# Designing a minibinder for a BLUF domain

An isoleucine sits at the start of a helix in our target, a BLUF domain-containing protein from Comamonas odontotermitis. The starting design, a 93-residue minibinder, gathers side chains from two helices around it and reaches across to the target's strands.

Target sequence: MLPPLHCLLYTSQIAPDLDIHQVGQIVKQARELNAIQGITGMLVFDGERFAQYVEGPAEAISPLATKLAVDARHRHFNPLLKQQLAGERRFASWAMGYSDSDMDALDIEALSSMESGRALEYFCTATTAIDSL

Starting binder: NEPEYDPEGGRLLRLIEFEYEHDGVIYKVRVPVYEKLIIVRLLSESGEQLDVLRVKLPDNLIRSLVRQKDEQTRIDFLEHFILVMIARVKKRQ

Folding the sequences together gives this model.
């Protein structure tokens, strides 16, 4: 049997003093590191907030969760779920998407107040409609 | 030419233009920056508009984008939008 996978779902808000250099570096570094560490999932940005689901080996997910909890580049870090993945990976790679709050399926503010199980179902269903790369 | 005003975005503050290469294909990217949003236009090398994305941004990021003089820093910020748009274009063909 393969080693068990873990997953993390969280929301946060972009720090009000970030500039575009910092945001560009966050995304670039995350994409590179997640690919190396076998982390798959999706980061969604709506212009103000982040929502991210990641899955991978426990030795990759646990340090990432710790780093995110203390990262000053976002605020109001809200971990919704951190657990062993019950089945197969939900994502083939790690990608970033954008959600327009007007008409898009993913409402990050609503997600941030959901119970863990509901939050995961909502995120996974909503992100099937989001274009990403 | 980009409109001086966008009904949702307000006054035009800056026009950003550059070339972007992905998987051997050269695109042109044109980004009018408005007070409350940016519009990212993905163009073919010949100038045909392939896709358009409207992105609402908070004031601090708009100001940062307007003030940023370094081209690579602007490209790094815009890159994930460009990649999403390229993916959408490839899905259509």
């Amino acid at each position: 049997m393969l080693p068990p996978l873990h997953c993390l779902l969280y929301t946060s808000q972009i720090a009000p003093d970030l500039d575009i250099h910092q945001v560009g570096q966050i995304v670039k570094q995350a994409r590179e590191l997640n690919a190396i560490q076998g982390i798959t999932g999706m980061l969604v940005f709506d212009g103000e907030r982040f929502a991210q689901y990641v899955e991978g080996p426990a030795e990759a997910i646990s340090p990432l969760a710790t780093k995110l909890a203390v990262d000053a580049r976002h605020r109001h870090f809200n971990p919704l779920l951190k657990q062993q993945l019950a089945g197969e990976r939900r994502f083939a790679s790690w990608a970033m998407g954008y959600s327009d709050s007007d008409m898009d399926a993913l409402d990050i503010e609503a997600l941030s107040s959901m119970e863990s199980g509901r939050a995961l179902e909502y995120f996974c269903t909503a992100t099937t409609a989001i274009d990403s790369l | 030419n980009e409109p001086e005003y966008d009904p949702e975005g307000g006054r035009l503050l800056r026009l950003i233009e550059f070339e972007y290469e992905h998987d051997g294909v050269i695109y042109k990217v044109r980004v009018p920056v408005y007070e409350k949003l940016i519009i990212v236009r993905l163009l073919s090398e010949s100038g045909e508009q392939l896709d358009v994305l409207r992105v609402k941004l908070p004031d601090n990021l708009i100001r940062s984008l307007v003030r940023q003089k370094d081209e690579q820093t602007r490209i790094d910020f815009l890159e994930h939008f460009i990649l999403v748009m390229i993916a959408r274009v490839k899905k259509r063909q």

All structures and outcomes here are computed predictions, untested by experiment. Each candidate makes substitutions in the current lead, the best binder so far.

1. Should V55I, T73W, H80W and A87W make the binder any weaker? Yes, predicted binding is far worse. In the starting design, binder strand residue V55 rests on target Y98. Along the binder's second helix, T73 meets target I20 and H21, H80 meets V27 and M96, and A87 meets L133. The candidate has no reliable pose, perhaps because three tryptophans overcrowd one helix face.

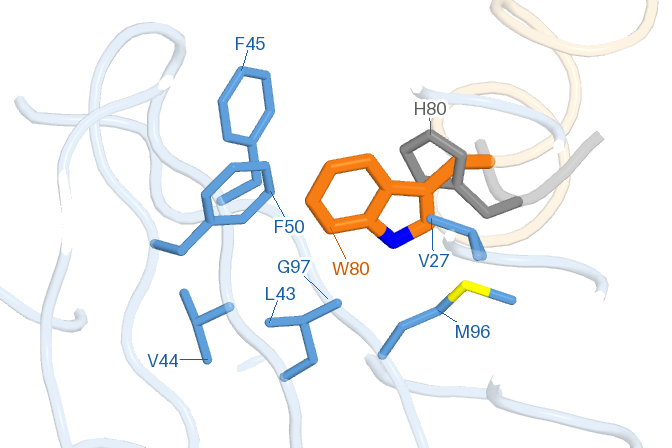
H80W near target V27, F45 and M96, with the old side chain gray, the new one orange and target residues blue. Only one of the repeated predictions is pictured each time, with dashes for its possible hydrogen bonds; the text follows the consensus of the predictions, so the two can differ.

2. Do V55E, D76K, F77Y and R88E raise binding? They don't; the prediction drops sharply, and no dependable pose emerges. Charge may contribute: D76K turns the salt-bridge partner of target K28 positive, and R88E puts an acid where the binder touched target D131. The other substitutions add polarity where the binder packed against target Y98, I20 and V23.

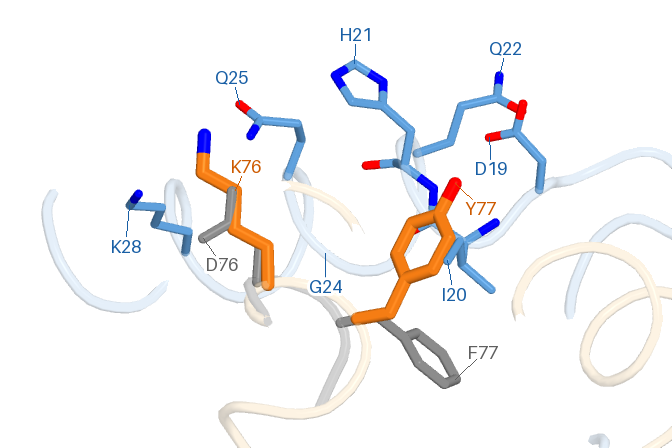
F77Y and D76K, laid onto the earlier design's pose, near target I20, G24 and K28.

3. Do N60I, R74V, F77Y and K91R improve the fit? No, modelled binding worsens greatly. Binder N60, in the first helix, hydrogen-bonds to the backbone of target P16 and L18, whereas isoleucine only grazes that loop. The other positions keep their contacts, including the salt bridge from binder 91 to target D131. The lost hydrogen bonds are a plausible cause, though N60I is not tested alone.

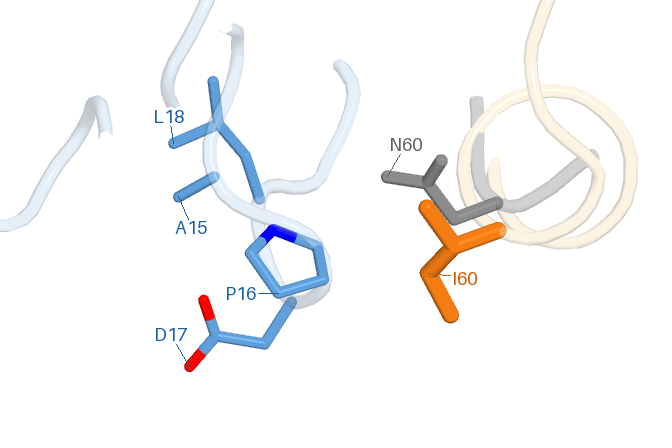
N60I beside target A15, P16, D17 and L18.

4. Would Q68W, T73S, F77T and L83Q be expected to raise or lower binding? Lower it, by a wide margin. Binder Q68, T73 and F77 surround target I20 in the current lead, while L83 lies against target L133. The candidate cannot be placed with confidence. Shrinking two side chains around I20 while enlarging another may spoil its enclosure.

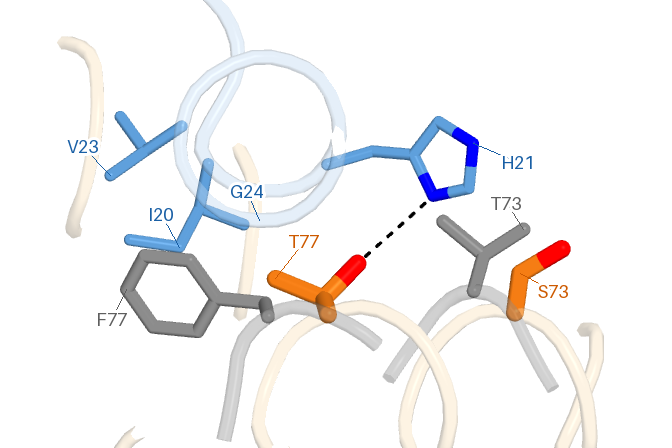
F77T and T73S near target I20, H21 and V23.

5. Are R54F, K56H, L61V and D76Q likely to reinforce the interaction? No, they are predicted to undermine it badly. The substitutions remove the binder's salt-bridge partners for target D102 and K28, shorten the leucine lying against target I14, D19, I20 and V23, and alter a glancing contact with target Y98. With the new pose uncertain, these effects cannot be separated.

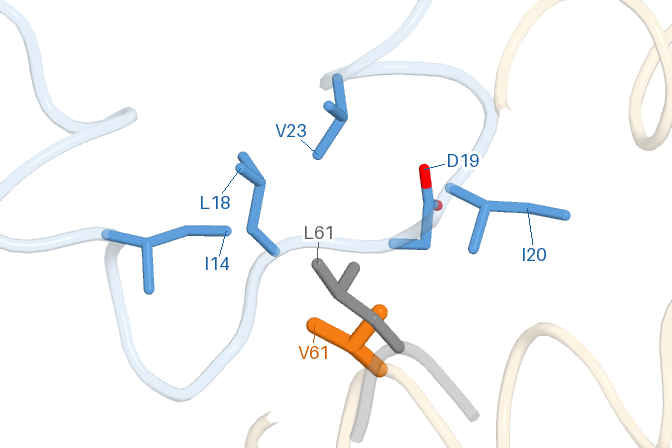
L61V among target I14, D19, I20 and V23.

6. Should the K56G candidate bind less well than the current lead? Yes, it is predicted to be worse. Binder K56, on a strand, makes a backbone hydrogen bond to target Y98 and a salt bridge to D102. Glycine keeps neither and only brushes target D46 and G47. Its flexibility may loosen the strand, which would explain losing a bond that needs no side chain.

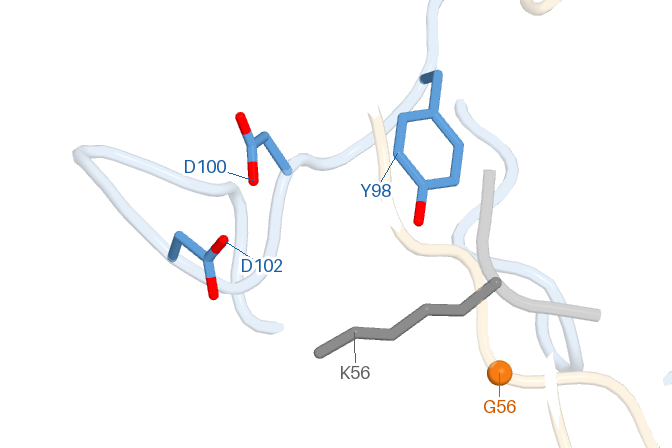
K56G near target Y98, D100 and D102.

7. Does H80Y raise binding? It does in the prediction, and this candidate becomes the current lead. Binder H80, in the second helix, touched target V27 and M96. Tyrosine keeps those contacts and also reaches target L43, F45 and G97, hydrogen-bonding to their backbone. Its longer, hydroxyl-tipped side chain seems suited to spanning the gap to these strands. Nearby, binder E79 gains a salt bridge to target R31, and binder L83 and V84 settle against M96.

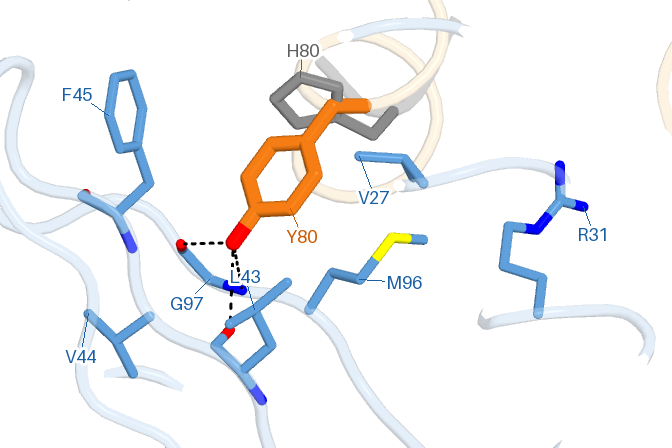
H80Y with target V27, L43, F45, M96 and G97.

8. Do F77L, E79K, L83T and R92Q improve complementarity? No, computed binding is much worse, with no trustworthy pose. E79K puts a positive charge where the binder paired with target R31, which could repel. F77L and L83T also reduce the hydrophobic surface offered to target I20, V23 and M96, while binder R92 had only skimmed target L133.

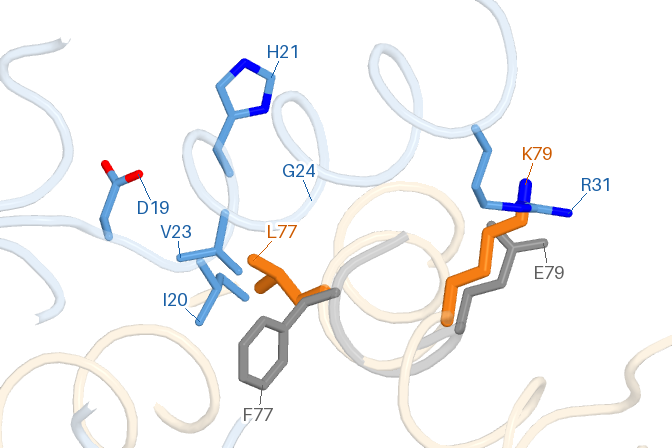
F77L and E79K, laid onto the earlier design's pose, near target I20, V23 and R31.

9. Would V55D, N60D, R74K and F77Y move expected binding up or down? Far down, and the pose is unresolved. Aspartate cannot donate hydrogen bonds as binder N60 can, so it may suit the backbone of target P16 and L18 poorly. V55D also charges a contact with target Y98. Each candidate so far with F77Y has fared badly, but always with other substitutions present.

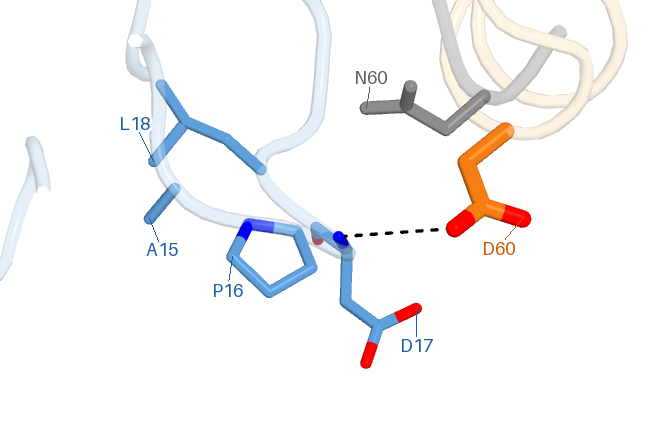
N60D beside target P16, D17 and L18.

10. Is the interaction likely to be reinforced by V55W, L65V, V84Q and K91N? No, it is predicted to be much weaker. Binder W55 reaches target F45 as well as Y98, and V65 still touches target I20. However, binder Q84 trades packing on target M96 and G97 for a hydrogen bond to the Y98 backbone, and N91 hydrogen-bonds to target D131 without the former salt bridge. Binder K56 and E79 lose their salt bridges too, and the losses presumably outweigh the gains.

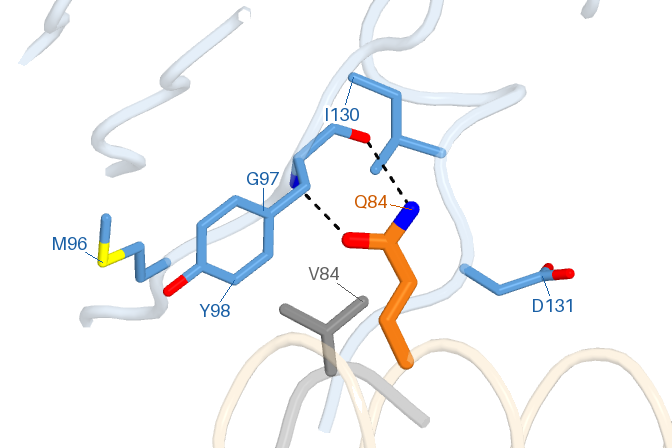
V84Q near target M96, G97 and Y98.

11. Should L61S leave the binder worse off than the current lead? Yes, modelled binding is far worse. Binder L61, in the first helix, presses against target D19 and I20, while serine makes only faint contact with I14, L18 and I20. Binder T73 also loses touch with I20. This lone substitution suggests that the patch needs a sizeable hydrophobic side chain to cover it.

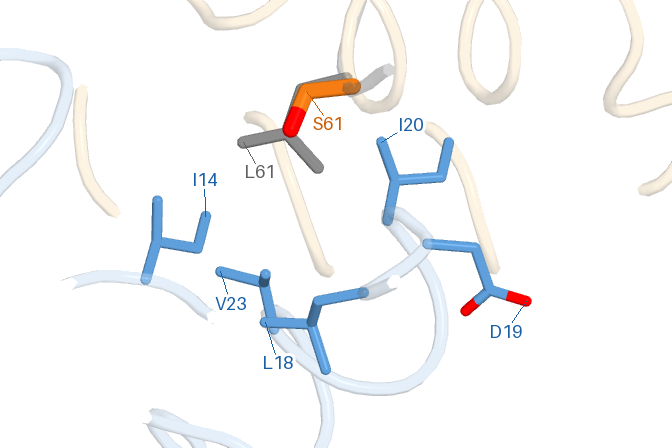
L61S among target I14, L18, D19 and I20.

12. Do Q68S, T73V, E79D and M85A improve the fit? Yes, predicted binding improves, and all four join H80Y in the current lead. Binder V73 keeps threonine's contacts with target I20 and H21, with a methyl replacing the hydroxyl, which may suit the isoleucine. Binder S68 now scarcely reaches I20, D79 loses the salt bridge to target R31, and position 85 has no lasting contact either way. The pose shifts: the binder's strand leaves target Y98, while its L57 meets target G47 and its P58 meets I14 and E48. No single substitution can take the credit.

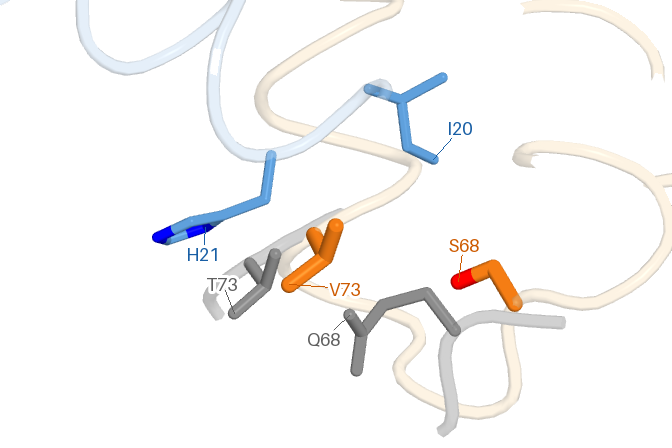
T73V and Q68S beside target I20 and H21.

13. Do H22L, S64L, S68L and V84A increase binding? They don't; computed binding falls steeply, and the placement becomes unreliable. Binder S64 fits against target D19 and I20 and hydrogen-bonds to the I20 backbone, a job that bulky, nonpolar leucine seems unsuited to. V84A also trims a side chain now resting on target Y98. Binder positions 22 and 68 had little or no contact to lose.

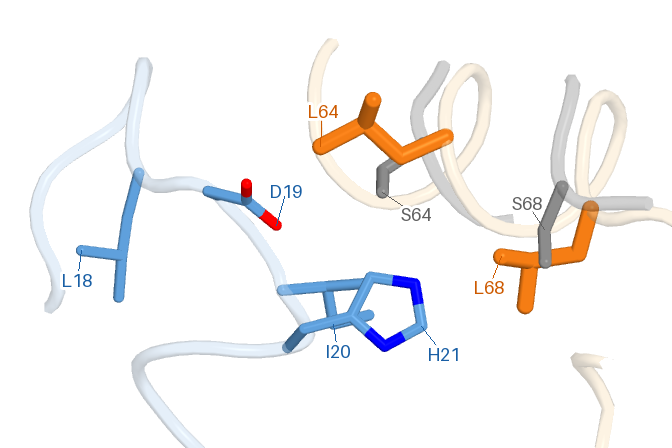
S64L and S68L near target D19, I20 and H21.

14. Would N60S be expected to raise or lower binding? Neither; it stays about level, and the current lead stands. Binder N60 now hydrogen-bonds to the backbone of target A15 and L18, and serine bonds to that of P16 and L18. Either small donor appears able to serve this loop.

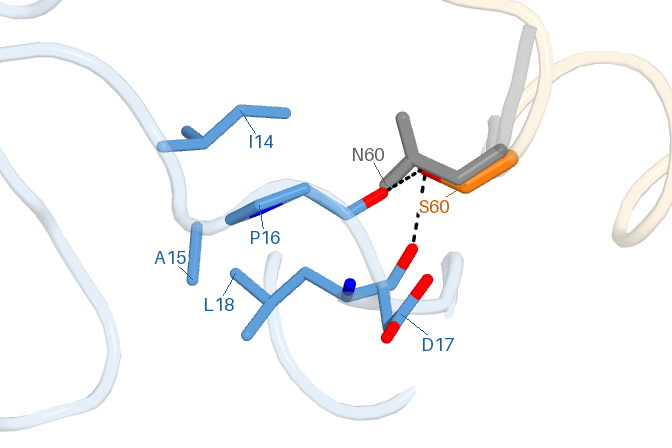
N60S beside target A15, P16, D17 and L18.

15. Is H22N likely to strengthen the interaction? No, it is predicted to leave things much as they are. Binder position 22 lies in the first strand and makes no sustained target contact as either residue. The substitution is not carried forward.

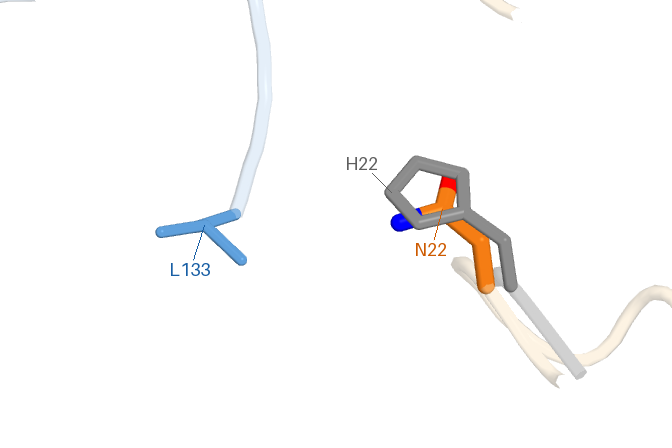
H22N with target L133.

16. Should H22D, N60S, L83M and K91R make binding any worse? No, the prediction is about the same, and the current lead stays. Binder S60 again bonds to the target's loop backbone, M83 lies on target I130 as leucine did, and D22 stays off the interface. Binder R91 retains lysine's salt bridge to target D100 and adds a hydrogen bond to T128, with no evident net benefit.

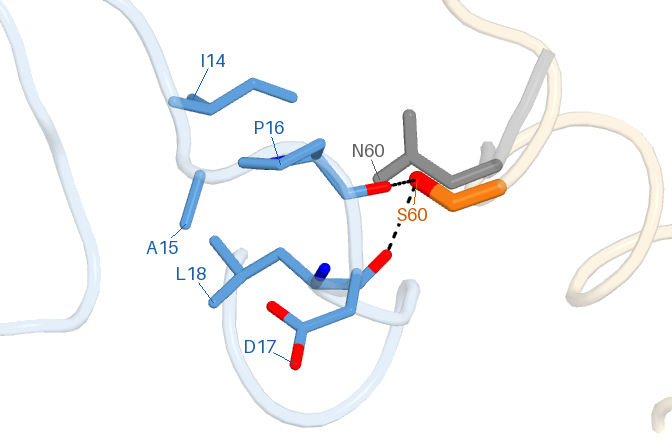
N60S near target I14, P16, D17 and L18.

17. Do D23M, L61F, V73A and K90E raise binding? They don't; modelled binding is far lower. Binder F61 and A73 both lose their predecessors' packing on target I20, while M23 and E90 have no stable target contact. The pose shifts, and binder S64 loses its hydrogen bond to the I20 backbone. A looser hold on that isoleucine is a likely explanation.

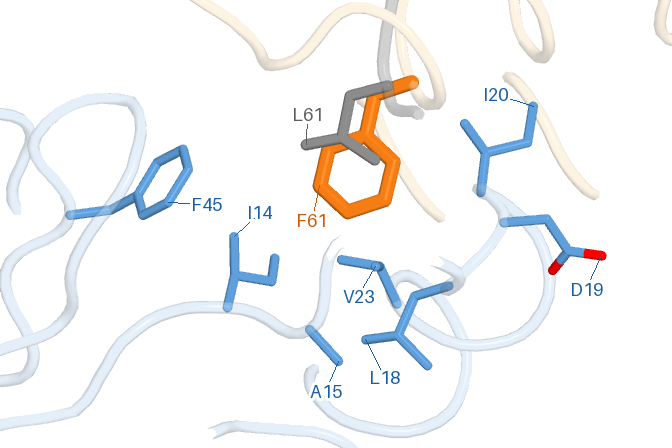
L61F among target I14, L18, I20 and V23.

18. Do I39V, S68Q, V73T and A87R improve complementarity? No, predicted binding worsens. Binder positions 68 and 73 return to their starting residues, both touching target I20. Binder R87 rests on target Y98 as alanine did, and position 39 stays clear of the target. These contacts do not explain the decline.

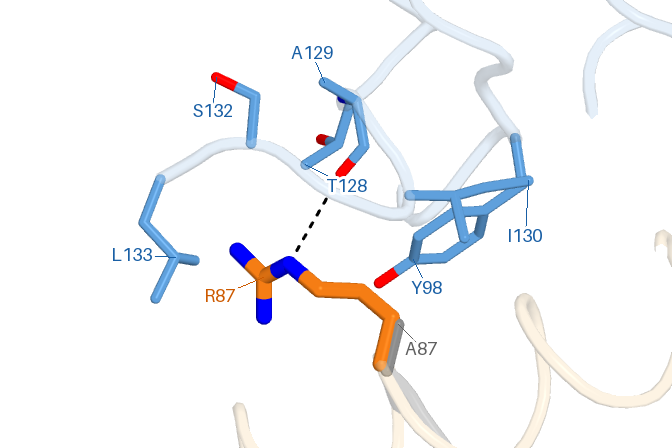
A87R near target Y98, T128 and I130.

19. Would N60F, L61I, F77K and R88V raise or lower expected binding? Lower it greatly, leaving no convincing pose. Phenylalanine cannot reproduce the side-chain hydrogen bonds of binder N60, and F77K brings a charge to hydrophobic target I20 and V23. Either could contribute, as could reshaping binder L61 or shortening R88, which lay on target Y98.

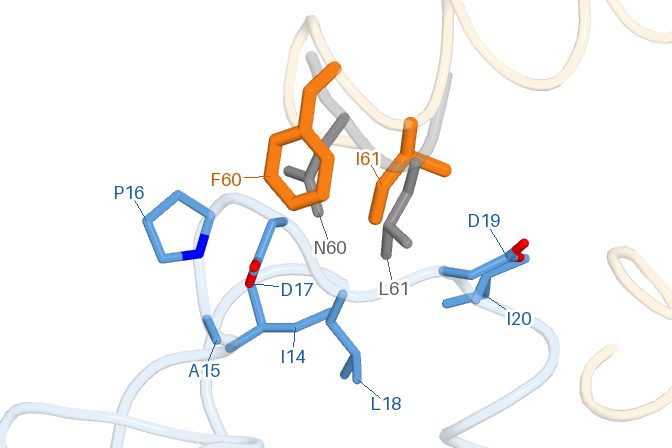
L61I and N60F near target I14, P16, L18 and I20.

The best design is candidate 12, which carries Q68S, T73V, E79D, H80Y and M85A. It has a confidently modelled interface and is predicted to bind far better than the start.

Final binder: NEPEYDPEGGRLLRLIEFEYEHDGVIYKVRVPVYEKLIIVRLLSESGEQLDVLRVKLPDNLIRSLVRSKDEQVRIDFLDYFILVAIARVKKRQ

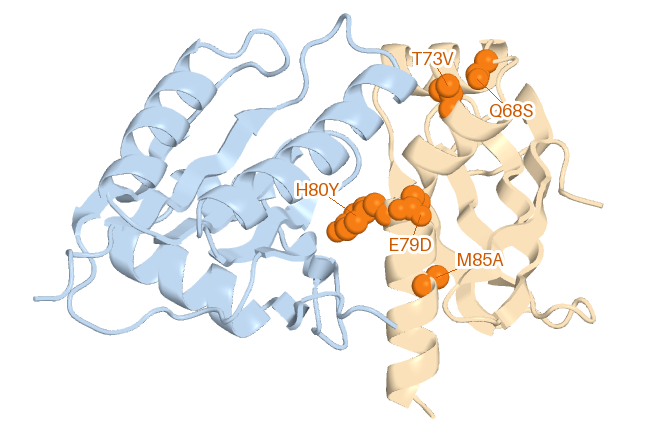
The final complex, with the target pale blue, the binder pale orange and side chains that differ from the start as orange spheres.

What does this target want from a binder? The predictions favor a hydrophobic enclosure for target I20 and its neighbors, built from binder L61, L65, V73 and F77. Beside it, they favor small hydrogen-bond donors facing the target's backbone: asparagine or serine at binder 60, and probably serine at 64. At binder 80, tyrosine is the one gain shown in isolation, combining packing with hydrogen bonds to the backbone of target F45 and G97.

Farther along that helix, the best design sets F81 on target F45, L83 on target I130, and V84, A87 and R88 on target Y98. Methionine appears tolerated at binder 83, and either lysine or arginine at 91 pairs with target D100.

The predictions argue directly against serine at binder 61 and, in the starting pose, glycine at 56. More tentatively, since these substitutions came in groups, they disfavor nonpolar or acidic residues at 60, bulk at 64, replacing F77, and crowding the second helix with tryptophans.